The site in question offers a binder a mixed surface: charged and amide side chains on a helix, next to loops that combine aliphatic residues and a proline with more polar groups. Burying such a patch strips water from its polar atoms, so the binder must supply new partners for them while fitting the nonpolar parts.

The target is a bacterial rhodanese domain-containing protein: MATIISKDELKNEILDITLIDVRNSNEYKHSHIQGAENIPMDELQVEAQKRYNPEKKLVIYGEDDKMGQKAANKLEEEGFKHITLYKDGFQDWIDSHYPTKKVDLGNKLRE

The starting binder is a nanobody: QVQLQESGGGLVQAGGSLRLSCAVSGITFSTISMYWYRQAPGKQRELVAIISSRGNTAYADSAKGRFTISRDNTKNTVYLQMDNLKPEDTAVYYCNAFWEGLEYWGQGTQVTVSS

Here is the predicted structure of the unmutated complex.
Amino acid sequence: MATIISKDELKNEILDITLIDVRNSNEYKHSHIQGAENIPMDELQVEAQKRYNPEKKLVIYGEDDKMGQKAANKLEEEGFKHITLYKDGFQDWIDSHYPTKKVDLGNKLRE
Amino acid sequence: QVQLQESGGGLVQAGGSLRLSCAVSGITFSTISMYWYRQAPGKQRELVAIISSRGNTAYADSAKGRFTISRDNTKNTVYLQMDNLKPEDTAVYYCNAFWEGLEYWGQGTQVTVSS
């Protein structure tokens, strides 16, 4: 059963946690919570185990509470033991005007 | 009672430097992340830098390479060192924190960069 984190608690820990955005890649690239990595929902079962030990503490969010809870259930079924859910998800974060990041294609061109 | 108080703003020539401070009282400073925001006239408030309780940092693209956030937990103070200042850095700078479910802001300090 996933532990719940509020947006205020998340903001206080934002750079000190492993934060996972389970939305699709285009949504993540356009805007995501500061510090988040992306593992889209349909890739969770393959990519999560490749990237993380099941004992790793992971904080996850989706677009809303339904997507987030579904992702938390999938990760727990895969044996992840320390899943924390930002339940209200990205909708709540942007409605609060909290820090976001985007993937800047211009920077890629400069490399 | 929680208080955040910014200082160190002022008028500076382009290319110059300023160091902002935010003194924090009434909270357990060592356990929270601190944020710097700025707001230029007619614009929305924007993130400048973040420092976590563990000392990890992140910067807005406009600040990278020029600004450095730091903290001193013995003085309950967060700093923003601003180097190579540009006229577009002109804004009121605010520190920000969340503690026990509430958001706190300082009153802000004005930074004005002349060309």
């Amino acid at each position: 059963m996933a532990t719940i984190i509020s947006k205020d608690e998340l903001k206080n820990e934002i750079l000190d946690i492993t934060l996972i955005d389970v939305r699709n890649s285009n949504e993540y690239k356009h805007s995501h919570i500061q510090g988040a990595e992306n593992i889209p929902m349909d890739e969770l079962q393959v990519e999560a185990q490749k990237r993380y030990n099941p004992e790793k503490k992971l904080v996850i969010y989706g677009e809303d509470d339904k997507m987030g809870q579904k992702a938390a259930n999938k990760l727990e079924e895969e044996g992840f033991k320390h899943i924390t859910l930002y339940k209200d998800g990205f909708q709540d974060w942007i409605d609060s005007h909290y820090p976001t990041k985007k993937v800047d294609l211009g920077n890629k061109l400069r490399e | 009672q929680v208080q955040l108080q910014e200082s160190g703003g002022g008028l500076v020539q382009a290319g110059g430097s300023l160091r902002l401070s935010c003194a924090v009282s009434g909270i357990t400073f060592s356990t929270i992340s601190m944020y710097w925001y700025r707001q230029a006239p007619g614009k929305q408030r924007e993130l400048v830098a973040i420092i976590s309780s563990r000392g990890n940092t992140a910067y807005a693209d406009s600040a990278k390479g020029r600004f450095t956030i730091s903290r001193d937990n013995t003085k309950n103070t967060v700093y923003l060192q601003m180097d190579n200042l540009k006229p577009e850095d002109t804004a009121v700078y605010y520190c920000n924190a969340f503690w026990e479910g509430l958001e706190y802001w300082g009153q802000g300090t004005q930074v004005t960069v002349s060309s």

All structures and binding outcomes here come from computation, and none has been measured. Numbering runs sequentially along each chain, without an antibody scheme.

Initially, the binder's I32 and S33 in CDR1 rest against target N12, and its Y35 hydrogen-bonds to the backbone of target K11 while packing against that residue and P99. CDR2 covers target L15, D16 and Q34. In CDR3, F98 lies against target D8, K11 and Y98, while N96 and E103 engage K11. Each design is compared with the parent sequence, the best one so far.

S33H+Y35W+F98Y is predicted to diminish binding sharply. The model cannot place this design reliably, so its new contacts are unknown. All three side chains grow, which may crowd target K11 and N12.

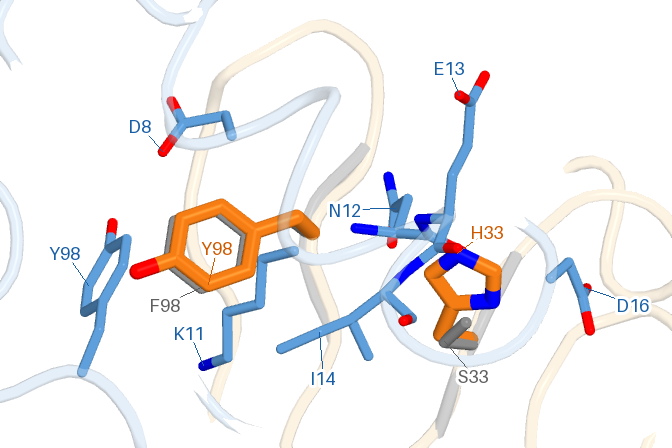
F98Y and S33H, overlaid on the parent's pose near target D8, K11 and N12, with old side chains gray, new ones orange and target residues blue. Only one of the repeated predictions is pictured each time, with dashes for its possible hydrogen bonds; only those that persist from model to model count as bonds in the text.

With S33P+Y35N+F98K+G101R, predicted affinity decreases steeply, and no dependable complex emerges. Proline removes the hydroxyl that bonded to the target's N12 backbone, two aromatic rings are lost, and positive charge is added near target K11. Any of these could matter.

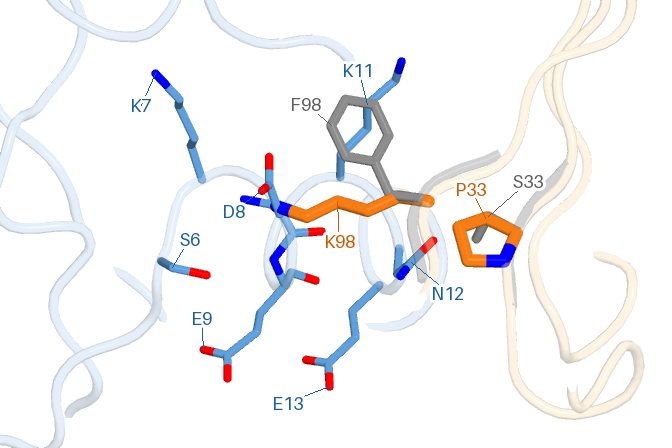
F98K and S33P, overlaid on the parent's pose near target D8, K11 and N12.

S33E+T57W+F98Y is expected to be a much weaker binder, again with an uncertain placement. Glutamate may be too large or too charged for the serine's place against target N12, though its effect is not isolated.

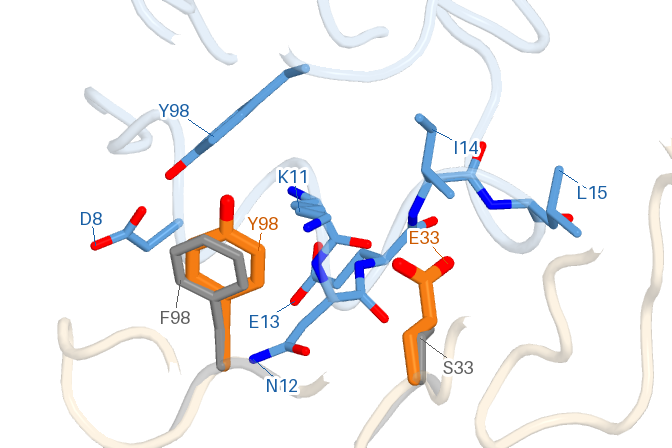
F98Y and S33E, overlaid on the parent's pose near target K11, N12 and Y98.

Computed binding goes far down for S33P+Y35H+A58F+F98W. Without a trustworthy structure, we can only suspect that larger rings fit poorly where A58 met target L15 and F98 met the helix, or that the CDR1 replacements disturb the contacts with target K11 and N12.

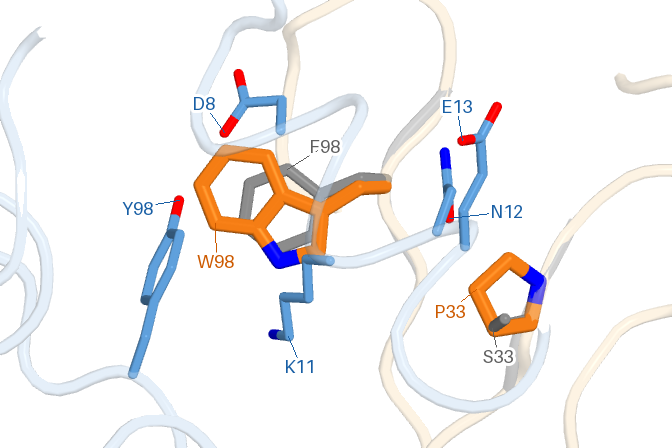
F98W and S33P, overlaid on the parent's pose near target D8, K11 and N12.

S33N+Y35N+I50L+Y59Q also brings a large decrease in predicted affinity, leaving the binding mode unresolved. Asparagine is probably too short to reproduce Y35's reach to target K11 and P99, but the four replacements cannot be separated.

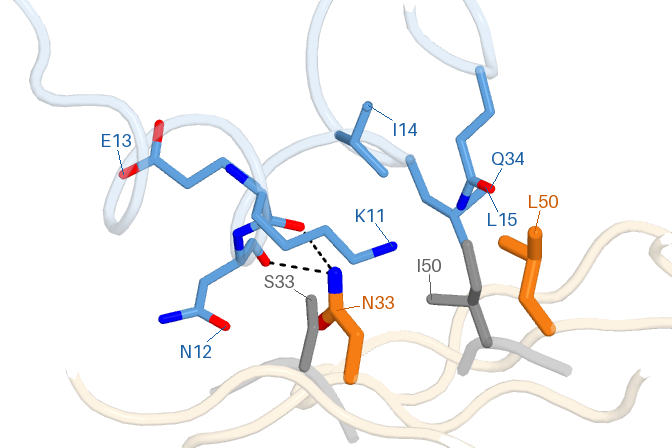
I50L and S33N beside target N12, L15 and Q34.

R54K+A58D+F98S is predicted to boost binding. Binder S98 keeps the backbone hydrogen bond to target N12 and the packing against D8, and swaps ring packing on K11 for a hydrogen bond. The binder's E103 now packs against and bonds to target Y98, perhaps using space the phenylalanine vacated. D58 adds a hydrogen bond to target Q34, and K54 lies against D16 as arginine did. Better polar pairing plausibly outweighs the loss of binder D61's salt bridge to target K101. This becomes the parent sequence.

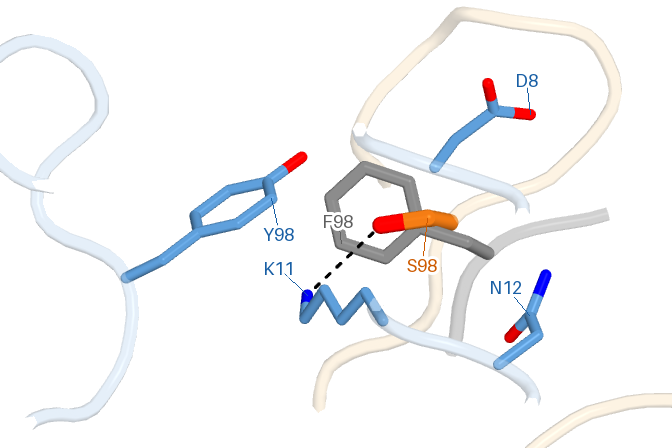
F98S among target D8, K11, N12 and Y98.

For S33G+K54R+S98F+E100G, computed binding goes down heavily, and the model finds no convincing arrangement. Restoring phenylalanine removes the serine that bonded to target K11, while two new glycines may loosen the loops.

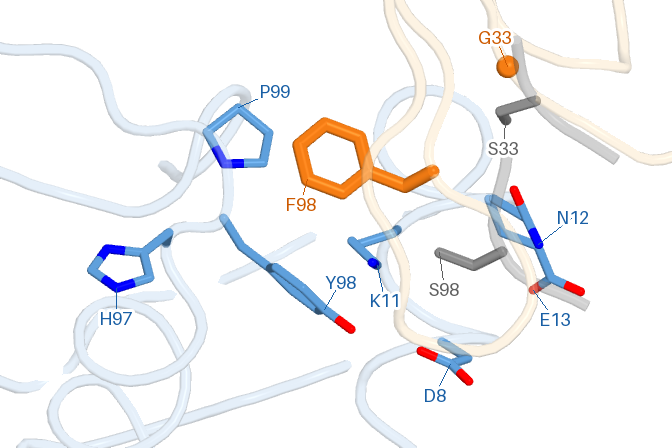
S98F and S33G near target K11, N12 and Y98.

Y35T+T57R+N96D is expected to be a weaker binder. D96 upgrades a hydrogen bond with target K11 to a salt bridge, and S33 gains a bond to K11's backbone. However, T35 only grazes K11, losing the tyrosine's hydrogen bond and P99 packing, and binder I50 comes away from target L15 and Q34. R57, like threonine, hardly reaches L15. The added charge pair apparently cannot repay the lost packing.

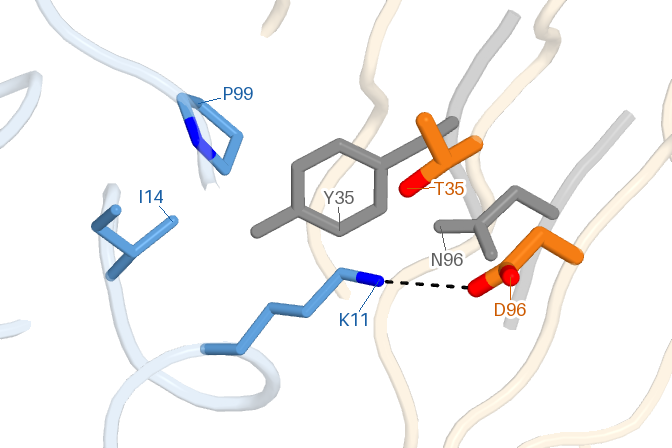
Y35T and N96D with target K11, I14 and P99.

Y35L+N56I+S98G is predicted to diminish binding greatly, and yields no reliable complex. Each replacement removes a hydrogen-bonding side chain, two directed at target K11 and one at D16, which may leave those residues short of partners.

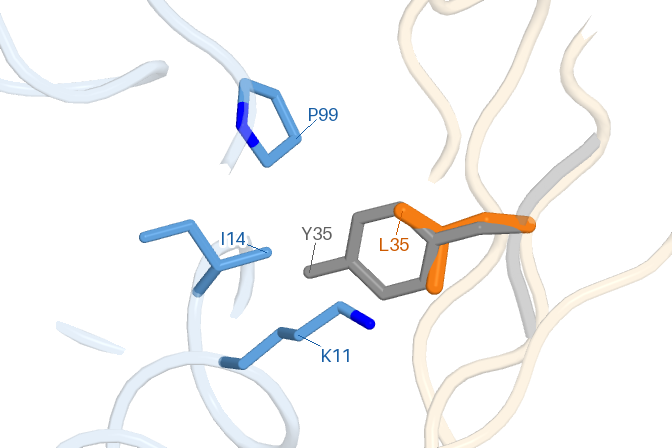
Y35L, overlaid on the parent's pose near target K11, I14 and P99.

Predicted affinity increases with S33A+I50L+S53A+T57G. A33 gives up the serine's side-chain hydrogen bond but retains its backbone bond and packing with target N12, suggesting that small size matters more here than the hydroxyl. L50 covers target L15 and Q34 as isoleucine did, and positions 53 and 57 remain marginal contacts. Binder K54 gains a backbone hydrogen bond to target D16, while D58 stops packing on L15. CDR2 may settle more comfortably, although the contacts do not fully explain the gain. All four replacements join the parent sequence.

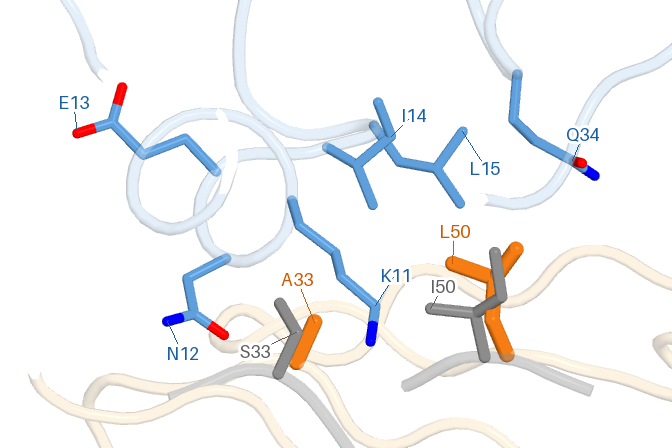
S33A and I50L beside target N12, L15 and Q34.

N56R+D58A+G101A is expected to be a stronger binder. Where asparagine hydrogen-bonded to target D16, R56 forms a salt bridge and also packs against L15. Arginine suits such neighbors, having a charged tip on a nonpolar stem. A58 trades the aspartate's bonds to target Q34 and K101 for packing on Q34, and binder A101 preserves glycine's backbone bond to target D8. R56 is the likeliest contributor, though it is not tested alone. This design is the new parent sequence.

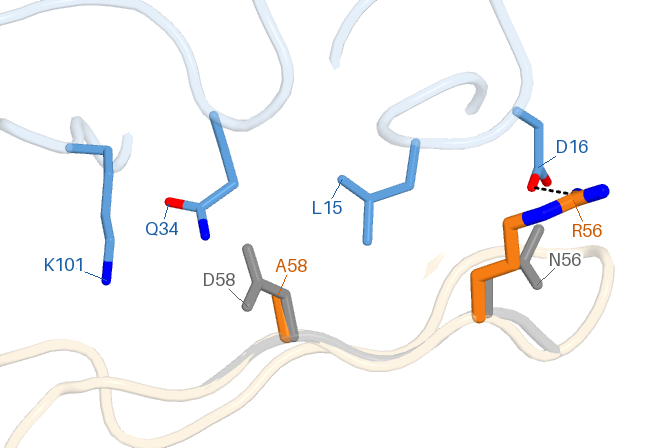
D58A and N56R with target L15, D16, Q34 and K101.

I32V+A53S+A58D+S98L sends computed binding sharply down. V32 still packs on target N12, and D58 regains its bonds to Q34 and K101. But L98 packs against target K11 without serine's hydrogen bond, binder E103 loses target Y98, and binder A101 loses D8, as if the bulkier residue displaces CDR3. S53 also lacks the backbone bond to target D16 that A53 makes in the parent.

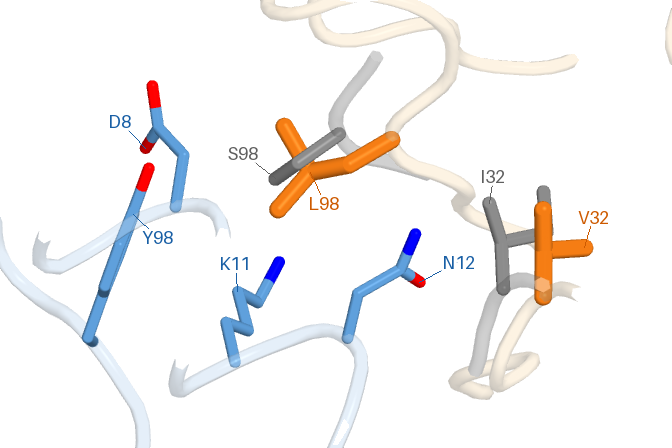
S98L and I32V near target D8, K11, N12 and Y98.

With I32F+A33I+A53V, predicted affinity decreases drastically and the docking becomes uncertain. Each side chain grows at a position close to target N12 or D16, so crowding may break the short-range backbone bonds there.

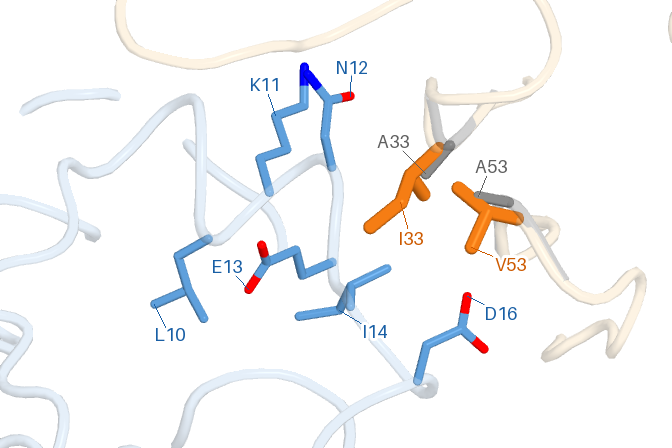
A33I and A53V, overlaid on the parent's pose near target K11, N12 and D16.

Y35R+S52V+E103D is expected to bind far more weakly, with no credible placement. Arginine brings like charge toward target K11, valine cannot reproduce S52's hydrogen bond to D16, and aspartate may be too short to reach both K11 and target Y98.

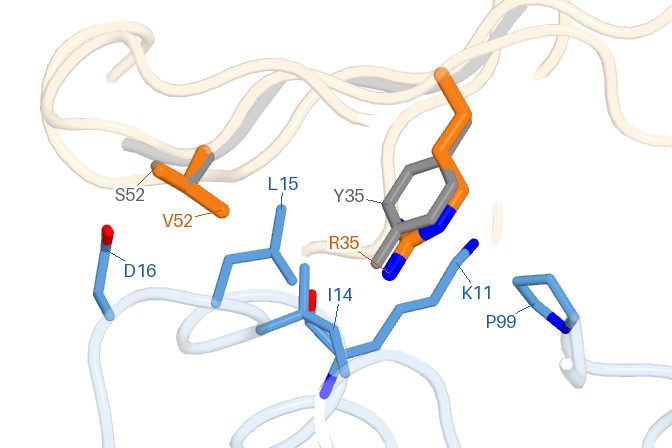
Y35R and S52V, overlaid on the parent's pose near target K11, D16 and P99.

Computed binding goes down steeply for S52E+R56Q+G57E, whose contacts cannot be assigned with confidence. Removing the arginine and adding two carboxylates near target D16 plausibly turns attraction into repulsion.

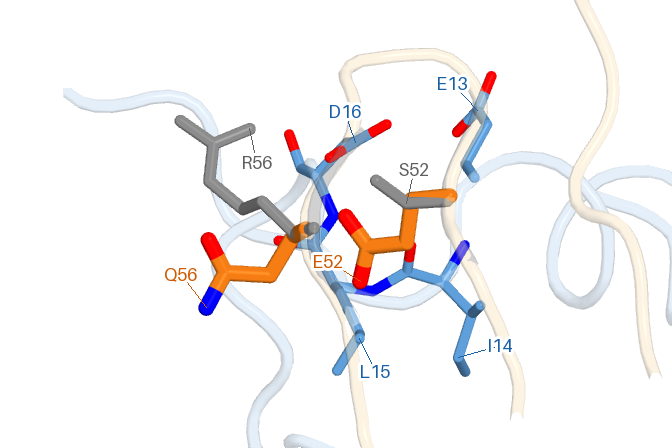
S52E and R56Q, overlaid on the parent's pose near target L15 and D16.

I32S+L50Q+G57Y is predicted to diminish binding severely, and the model settles on no reliable orientation. Polar side chains replace the aliphatic ones that covered target N12, L15 and Q34, and tyrosine may not suit the loop shape that glycine allows.

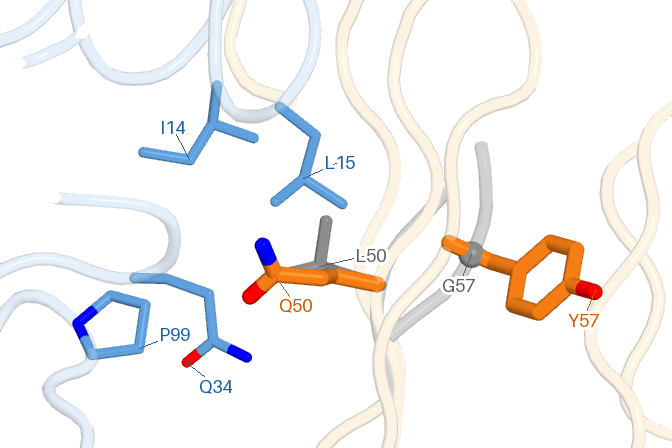
L50Q and G57Y, overlaid on the parent's pose near target L15, Q34 and P99.

The best design overall carries S33A+I50L+S53A+R54K+N56R+T57G+F98S+G101A relative to the start. It is expected to be a much stronger binder than the starting nanobody, with moderate confidence in the modelled interface.

Its sequence is: QVQLQESGGGLVQAGGSLRLSCAVSGITFSTIAMYWYRQAPGKQRELVALISAKGRGAYADSAKGRFTISRDNTKNTVYLQMDNLKPEDTAVYYCNASWEALEYWGQGTQVTVSS

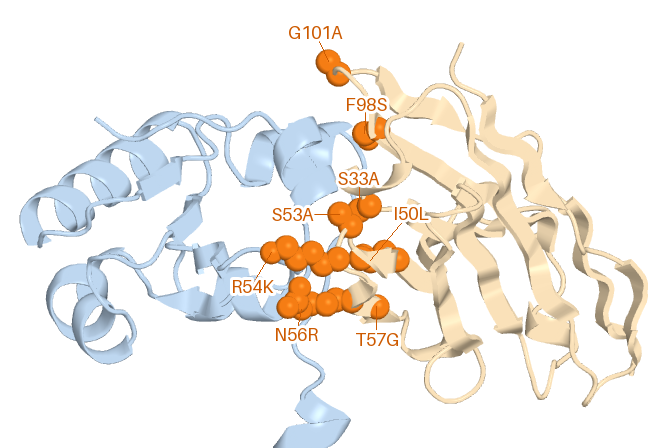
The final complex, with the target pale blue, the binder pale orange and side chains that differ from the start as orange spheres.

Since replacements always come in groups, the preference at any single position is an inference. Around target K11, the predictions favor tyrosine at binder position 35, which also covers target P99, together with polar partners: N96, a small S98, and an E103 long enough to reach target Y98. Against target N12, they favor isoleucine at binder position 32 and alanine or serine at 33. Target L15 and Q34 suit a branched aliphatic residue at binder position 50, while target D16 suits the binder's S52 hydroxyl, a compact A53 that leaves the backbone free to bond, and a long, positive R56. The predictions argue against replacing binder Y35, adding bulk at 33 or 98, putting acidic side chains beside target D16, and giving up close packing for an extra salt bridge.